The target is a bacterial transcriptional regulator of the XRE family.

Target sequence: MKKTIPGWDDTRITSSSGNIFVDLGFDEAEAQIMAMRVELMVSIEKHIAAQGWTQAEAAKRLGITQPRVSKLKKGAWDEFSVDMLLTLAARAGLHPELRLAA

Starting nanobody (VHH), numbered sequentially along the chain: EVQLLESGGGEVQPGGSLRLSCAASGFTISDYWMSWYRQAPGKQREWVSTIFNIGRTRYAESVKGRFTISRDNAKNTLYLQMSSLRAEDTAVYYCAKLVFDRDDGEYELDSWGQGTLVTVKP

Co-folded model of the target and the binder:
């Protein structure tokens, strides 16, 4: 449950119009990679939910431990590399592709 | 029930030191990003420092080298050691639990305490 502090207009640290990692002191290049990690984690978690997998089923399909699945669900981005997340996405049945936007 | 209780604020001379504490209950602080924010009267919220769940730390440029964020996982308590304090550090300091909102794909401040006032005398 969210609480409101007087004088605080928005409690969100949004990634939709900017990059949260810039606000936390990472440079722009680092921030881009970290945002990609978050996007991959979101995609994998949404897929797990859509499939109706329990934590144990997700762990088996992703080839990782249940505590590792829990960290994925908690958004522990700094514990998962881009390479690892791409591997997990592929194991989950997603079809990851890499695009560079100008 | 998630609760965060800040303490350790007070009045201090320029150049002085304070250690702020944030006792957490209802969750394990090492599982989340934990941050300090501050707000001076009439100003917007300013990020001060974050300790990530793996223990890596980050600081706002205005406090680097003067402030140290840390935690004691056994006491479930977050700390902010402040030194070389300046007048511009005067603010109410808040600790905050950050969570990932999977519906929106965004991080957000989930819970925070009532704050502790730090006043650096002119």
């Amino acid at each position: 449950m969210k609480k409101t502090i007087p004088g605080w207009d928005d409690t969100r640290i949004t990634s939709s119009s900017g990059n949260i990692f810039v606000d936390l002191g990472f440079d722009e290049a680092e921030a881009q990679i970290m945002a990609m990690r978050v996007e991959l984690m979101v995609s994998i978690e949404k897929h797990i939910a859509a499939q109706g997998w329990t934590q144990a089923e997700a762990a088996k399909r992703l080839g990782i431990t249940q505590p590792r699945v829990s960290k994925l669900k908690k958004g522990a981005w700094d514990e998962f590399s881009v390479d690892m997340l791409l591997t997990l996405a592929a194991r989950a049945g997603l079809h990851p592709e890499l695009r560079l936007a100008a | 029930e998630v609760q965060l209780l800040e303490s350790g604020g007070g009045e201090v001379q320029p150049g002085g030191s304070l250690r702020l504490s944030c006792a957490a209950s209802g969750f394990t602080i090492s599982d989340y990003w934990m941050s300090w924010y501050r707000q001076a009267p009439g100003k917007q919220r300013e990020w001060v420092s974050t300790i990530f769940n793996i223990g890596r730390t980050r600081y706002a440029e205005s406090v680097k080298g003067r402030f140290t964020i840390s935690r004691d996982n056994a006491k479930n308590t977050l700390y902010l050691q402040m030194s070389s304090l300046r007048a511009e550090d005067t603010a109410v300091y808040y600790c905050a639990k950050l969570v990932f909102d999977r519906d929106d794909g965004e991080y957000e401040l989930d819970s925070w305490g009532q704050g502790t006032l730090v006043t650096v005398k002119p």

All structures here are computer-generated, and the effects on binding are predicted from them rather than measured.

The first design makes the substitution Y107F in the binder's CDR3. The starting nanobody has no reliable placement on the target, so no contacts can be assigned to Y107. When modeled, the substitution appears to leave binding about the same. Removing the hydroxyl does not settle the pose, and the starting sequence remains the running best.

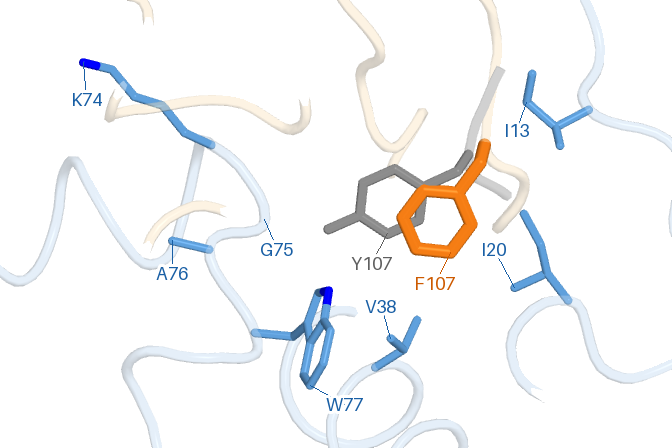
Binder substitution Y107F near target I13, I20, V38 and G75, with the old side chain gray, the new one orange and target residues blue. Only one of the repeated predictions is pictured each time, with dashes for its possible hydrogen bonds; a bond that most other predictions lack is treated as absent in the text.

The second design combines R58F in CDR2 with D101S, R102E and L109I in CDR3, all at positions without established partners. Grafting these onto the running best is predicted to loosen its grip on the target. The pose stays uncertain, so contacts cannot explain the loss.

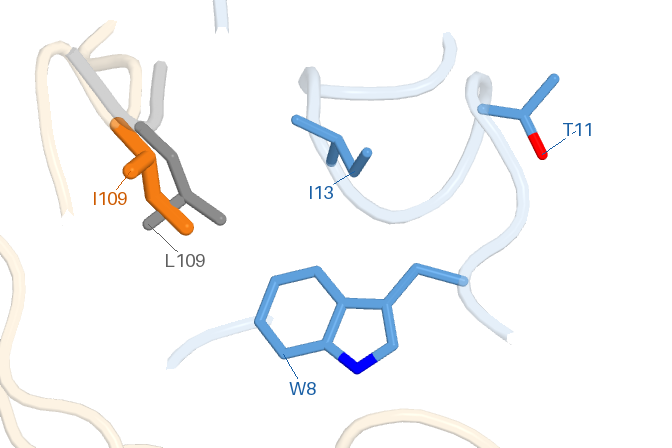
L109I beside target W8, T11 and I13.

The third design joins F52L and N53L in CDR2 to D101S and L109I, again with the original contacts unknown. Carrying these substitutions, the binder is expected to attach less firmly. No dependable pose emerges. D101S and L109I have now appeared in two weaker designs, but neither is tested alone.

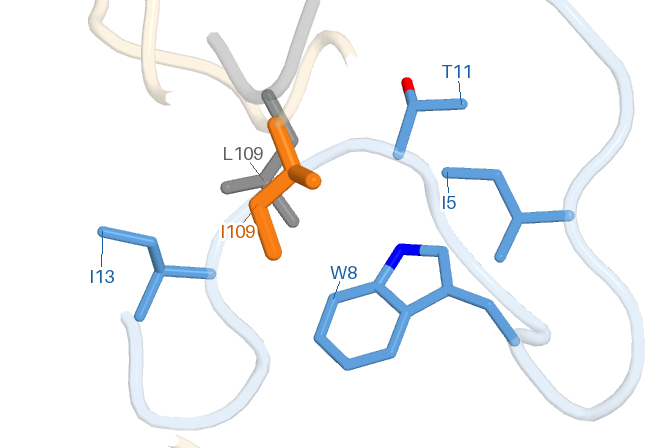
L109I with target I5, W8, T11 and I13.

The fourth design makes E106Y and L109V, exchanging an acid for an aromatic ring and shortening an aliphatic side chain in the still unplaced CDR3. In the model, the pair appears to impair binding. The interface remains undefined and offers no structural reason.

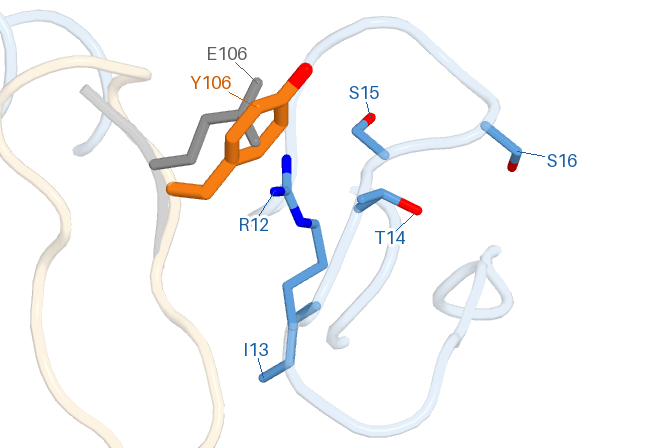
E106Y alongside target residues R12 to S16.

The fifth design brings together N53L, F100R, R102E and E106Y, none of which replaces a residue with known contacts. Adding them to the running best leaves its predicted grip essentially unchanged. The binder still lacks a clear orientation, and the effects could be individually small or could offset one another.

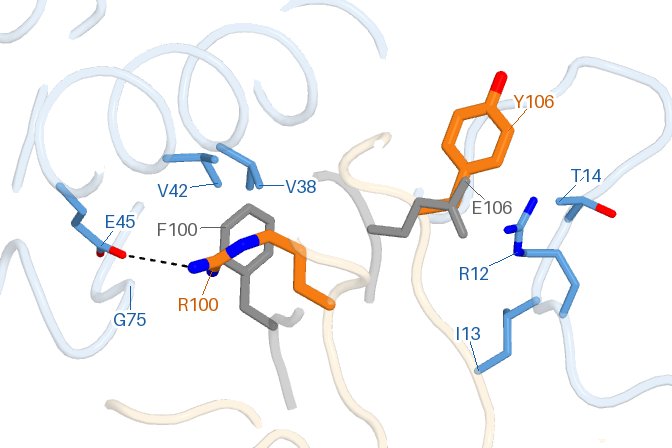
F100R and E106Y with target R12, I13, V38, V42 and E45.

The sixth design makes W33V in CDR1 along with F100H, R102D and Y107T, replacing large side chains whose partners are unresolved. With this set, the binder is predicted to hold the target less firmly. Loss of aromatic surface is a possible cause, although there is no trustworthy pose to support that reading.

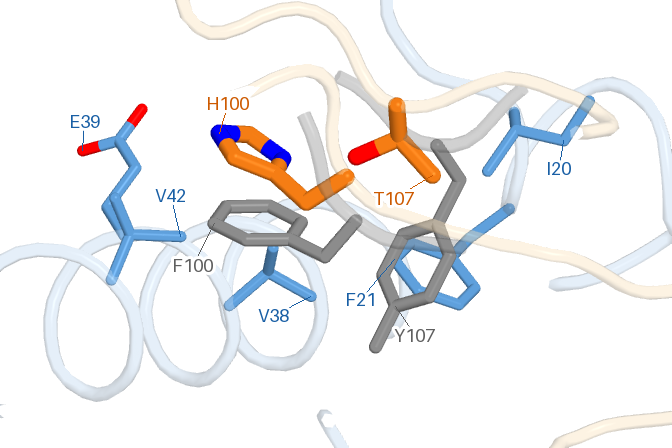
Y107T and F100H near target I20, F21, V38, E39 and V42, with the old binder laid onto the new pose.

The seventh design isolates L109V, with the leucine's contacts still unknown. Modeled alone, this substitution appears to have little effect on binding. Placement remains doubtful, but the result suggests that the fourth design's loss involves E106Y, alone or in combination. No substitution has been carried forward so far.

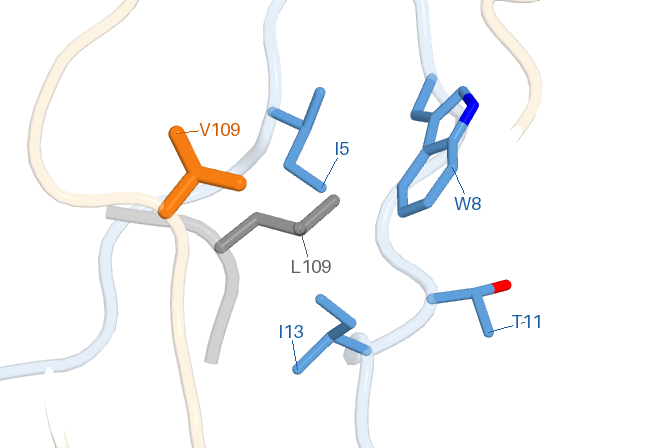
L109V beside target I5, W8, T11 and I13.

The eighth design makes E108Y, replacing a CDR3 glutamate that has no assignable partner. Grafting it onto the running best improves the predicted grip on the target. The complex now adopts a well-defined pose in which binder Y108 rests against target T11 and R12. The ring probably offers the threonine and the long arginine side chain a broader packing surface than glutamate can. This design becomes the running best.

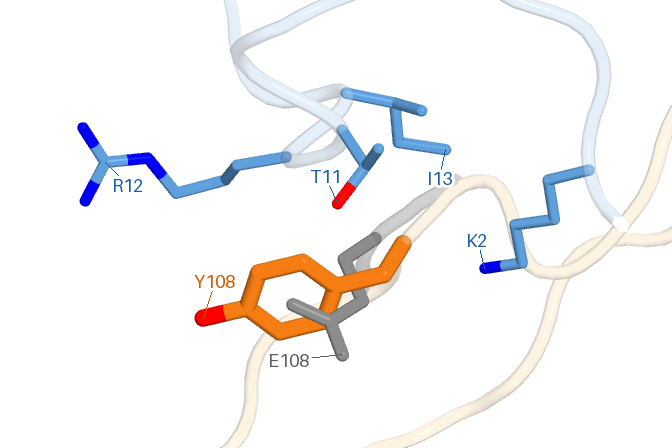
E108Y with target K2, T11, R12 and I13.

The ninth design adds N53L, R102E and L109V. In the running best, binder N53 lies against target A76 and E79 and has a backbone hydrogen bond with D78, while binder R102 forms a salt bridge with target E45. Binder L109 nestles against target W8, T11 and I13 and pairs its backbone with that of T11. Carrying the substitutions, the binder is expected to attach far less firmly. The defined pose is lost. Repulsion between the new E102 and target E45 is a plausible contributor, though the other changes may share the cost.

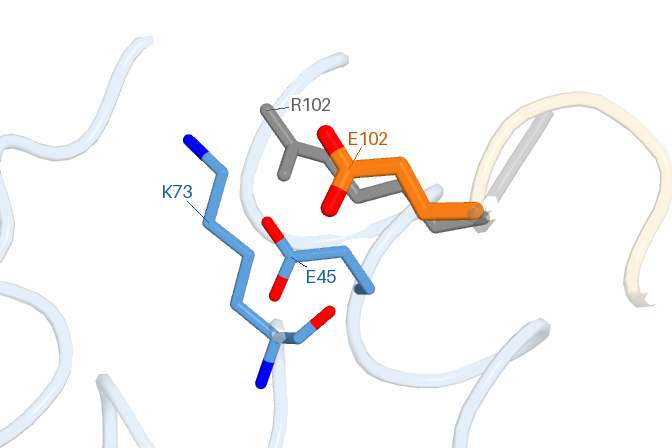
R102E near target E45 and K73.

The tenth design makes I54Y and F100Y. Binder I54 contacts target D78 and E79, with a backbone hydrogen bond to D78, and binder F100 sits against target V38, V42, K74 and G75. As modeled, the pair appears to weaken binding. The placement becomes unreliable. Tyrosine may be too bulky at position 54, or its hydroxyl may be poorly accommodated at position 100, beside the valines of the target helix.

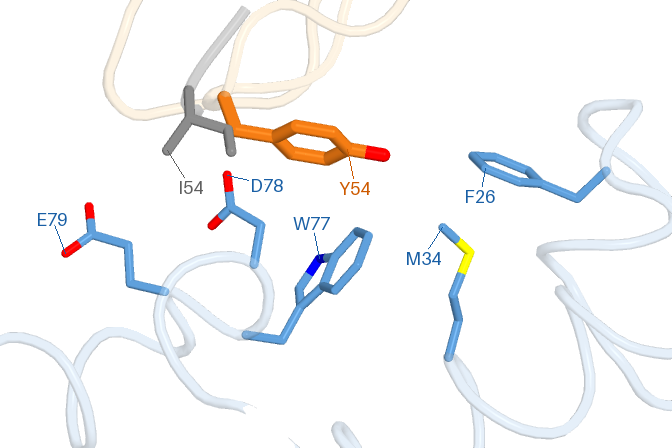
I54Y with target F26, M34, W77, D78 and E79.

The eleventh design combines N53L, R58L, R102D and L109I. Binder R58 leans on target F26 and hydrogen-bonds to the G25 backbone. Binder N53, R102 and L109 meet the target around A76, E45 and W8, respectively. Placing this set on the running best is predicted to loosen its grip greatly. No convincing pose survives. As in the ninth design, an acid replaces the partner of target E45, but both designs also carry N53L and a β-branched residue at 109, so the causes cannot be separated.

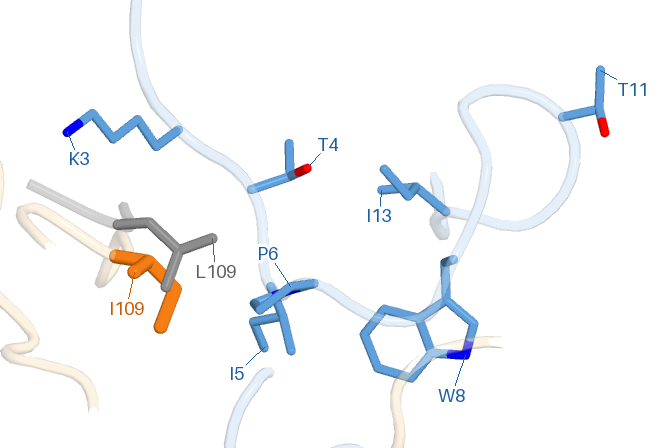
L109I among target I5, P6, W8, T11 and I13.

The twelfth design makes N53H and R102V, replacing the asparagine beside target A76 and E79 and the arginine paired with target E45. Carrying both, the binder is predicted to attach more firmly. H53 retains the asparagine's contacts, and V102 gives up the salt bridge but lies against target V42 and E45. Binder D103 gains a backbone hydrogen bond with target K46, while binder D110 loses one with target K2. The salt bridge is evidently dispensable, and a compact nonpolar residue may suit this helix face, although neither substitution can be credited alone. Both enter the running best.

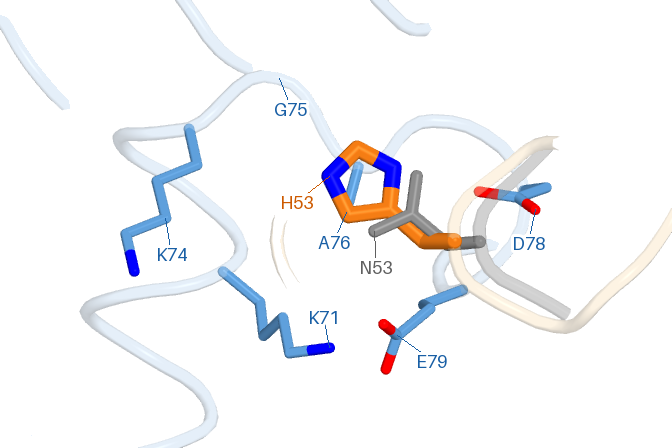
N53H with target K74, A76, D78 and E79.

The thirteenth design makes S30G, L98G, G105Y and Y108S. Binder S30 only grazes target K71, as binder G105 does target V38 and V42. Binder L98 contacts target I13, and Y108 covers target T11 and R12. The modeled combination appears to impair binding severely. The binder no longer has a settled position. Removing the ring that first accompanied a defined pose is a likely factor, perhaps compounded by the missing leucine side chain.

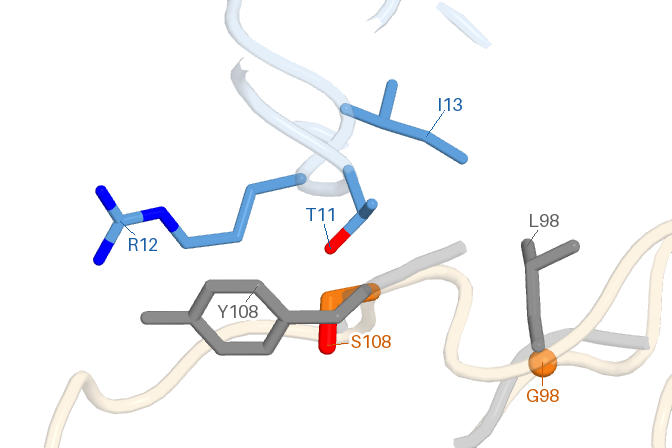
Y108S and L98G beside target T11, R12 and I13.

The fourteenth design makes Y32W, R58G and Y107F. Binder Y32, in CDR1, just reaches target K74, and R58 engages target G25 and F26. Binder Y107 pairs its backbone with target I13, contacts I20 and hydrogen-bonds to the G75 backbone. Grafting these substitutions onto the running best loosens its computed grip.

W32 now rests on target K74, while G58 only brushes target L24 and F26. F107 keeps the backbone pairing and lies against target I13 and I20, but loses the bond to G75. Binder K64 gains a hydrogen bond to the target G25 backbone. However, binder D31 loses its salt bridge with target K71, and binder W33 and L98 lose contact with target I20 and I13, respectively. These scattered losses may outweigh the gains, and the design is not kept.

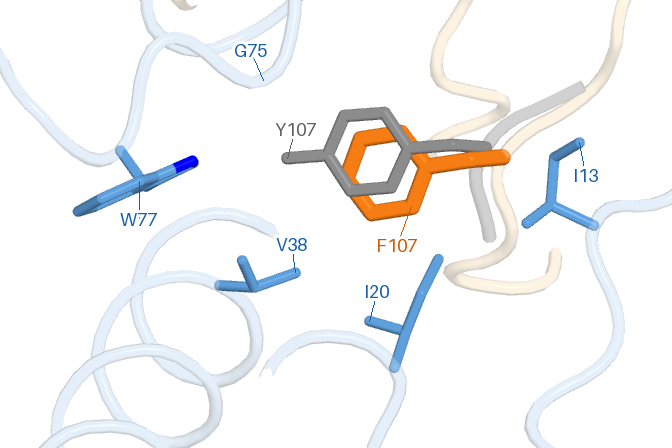
Y107F with target I13, I20, V38, G75 and W77.

The fifteenth design combines Y32W and Y107F with R56T and F100M. The tyrosines start with the contacts just described. Binder R56 lies on target F26 and forms a salt bridge with E30, and binder F100 meets target V38, V42, K74 and G75. In the model, this set appears to enhance binding.

W32 and F107 make the same contacts as in the preceding design. T56 lightly touches target W77 and D78, and M100 fits against target V42 and G75, while binder V102 loses contact with V42. Binder W33 now hydrogen-bonds to the target G75 backbone, and binder R58 takes over the salt bridge with target E30. This replacement of lost polar contacts may help. The contrast with the preceding design points to R56T, F100M or the retained R58, without distinguishing them. All four substitutions are carried forward.

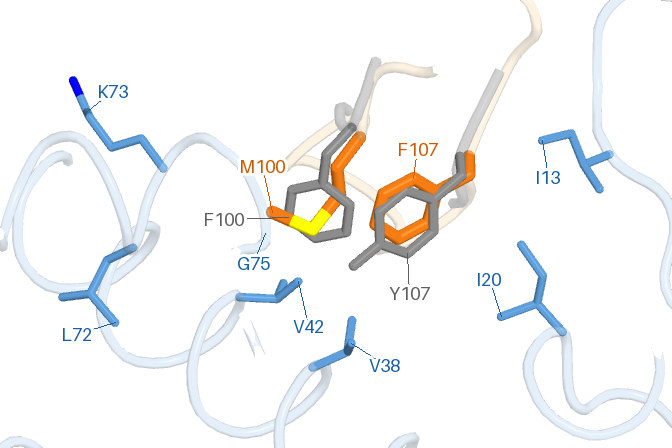
Y107F and F100M among target I13, I20, V38, V42, K73 and G75.

The sixteenth design makes I54G, R58G and E106K. Binder I54 lies against target D78 and E79, R58 engages target F26 and E30, and E106 has only marginal contact with target R12. Carrying these substitutions, the binder is expected to attach more firmly.

G54 preserves the backbone hydrogen bond with target D78, G58 skims target L24 and F26, and K106 has no persistent partner. Binder W47 gains packing against target I13 and I20, as does binder F52 against target F21. In exchange, the binder loses the D31 salt bridge to target K74, the W33 contact with target L24 and the H53 backbone bond to target D78. The new residues' own contacts do not explain the gain. Trimming CDR2 may, in this background, let nearby aromatic rings settle closer to the target. The substitutions are retained.

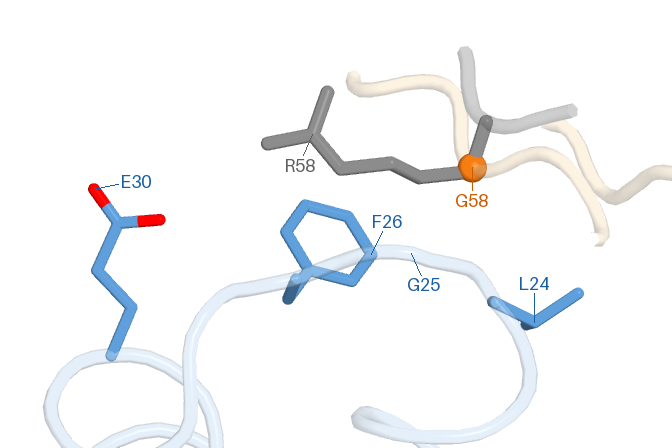
R58G beside target L24, G25, F26 and E30.

This design is the best overall, with a confidently modeled interface and far better predicted binding than the start. It carries Y32W, N53H, I54G, R56T, R58G, F100M, R102V, E106K, Y107F and E108Y.

Final sequence: EVQLLESGGGEVQPGGSLRLSCAASGFTISDWWMSWYRQAPGKQREWVSTIFHGGTTGYAESVKGRFTISRDNAKNTLYLQMSSLRAEDTAVYYCAKLVMDVDDGKFYLDSWGQGTLVTVKP

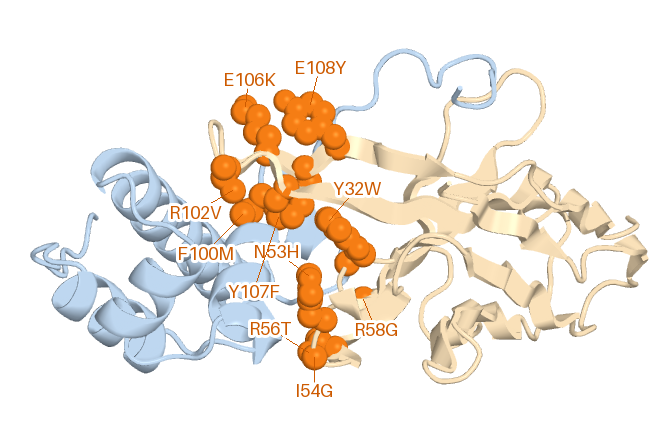
The whole final complex, with the target pale blue, the binder pale orange and side chains that differ from the start shown as orange spheres.

The predictions favor a binder that combines aromatic and aliphatic packing with backbone hydrogen bonds. In CDR3, F107 and L109 pair with the target's N-terminal loop at I13 and T11. Between them, tyrosine at 108 covers target T11 and R12 and is the only substitution with an isolated predicted benefit. Binder L98 adds contact with target I13, and the nonpolar M100 and V102 suit the target helices around V42, E45 and K73. The framework also contributes, with binder Y37, R45, Y94 and W112 gathered around target W8.

Elsewhere, the favored design keeps large aromatics at binder positions 33, 47 and 52 against the hydrophobic patch of target I20, F21, L24, F26 and W77. Binder W32 and H53 rest on target K74, while small residues at 54 to 56 hydrogen-bond to target D78. Glycine at 58 appears in both a weaker and a stronger predicted binder, so its value is uncertain. The predictions disfavor designs that put an acid at 102 together with leucine at 53 and a replacement for L109, that strip the side chains from 98 and 108, or that place tyrosines at 54 and 100. Each of these cautions rests on substitutions made in combination.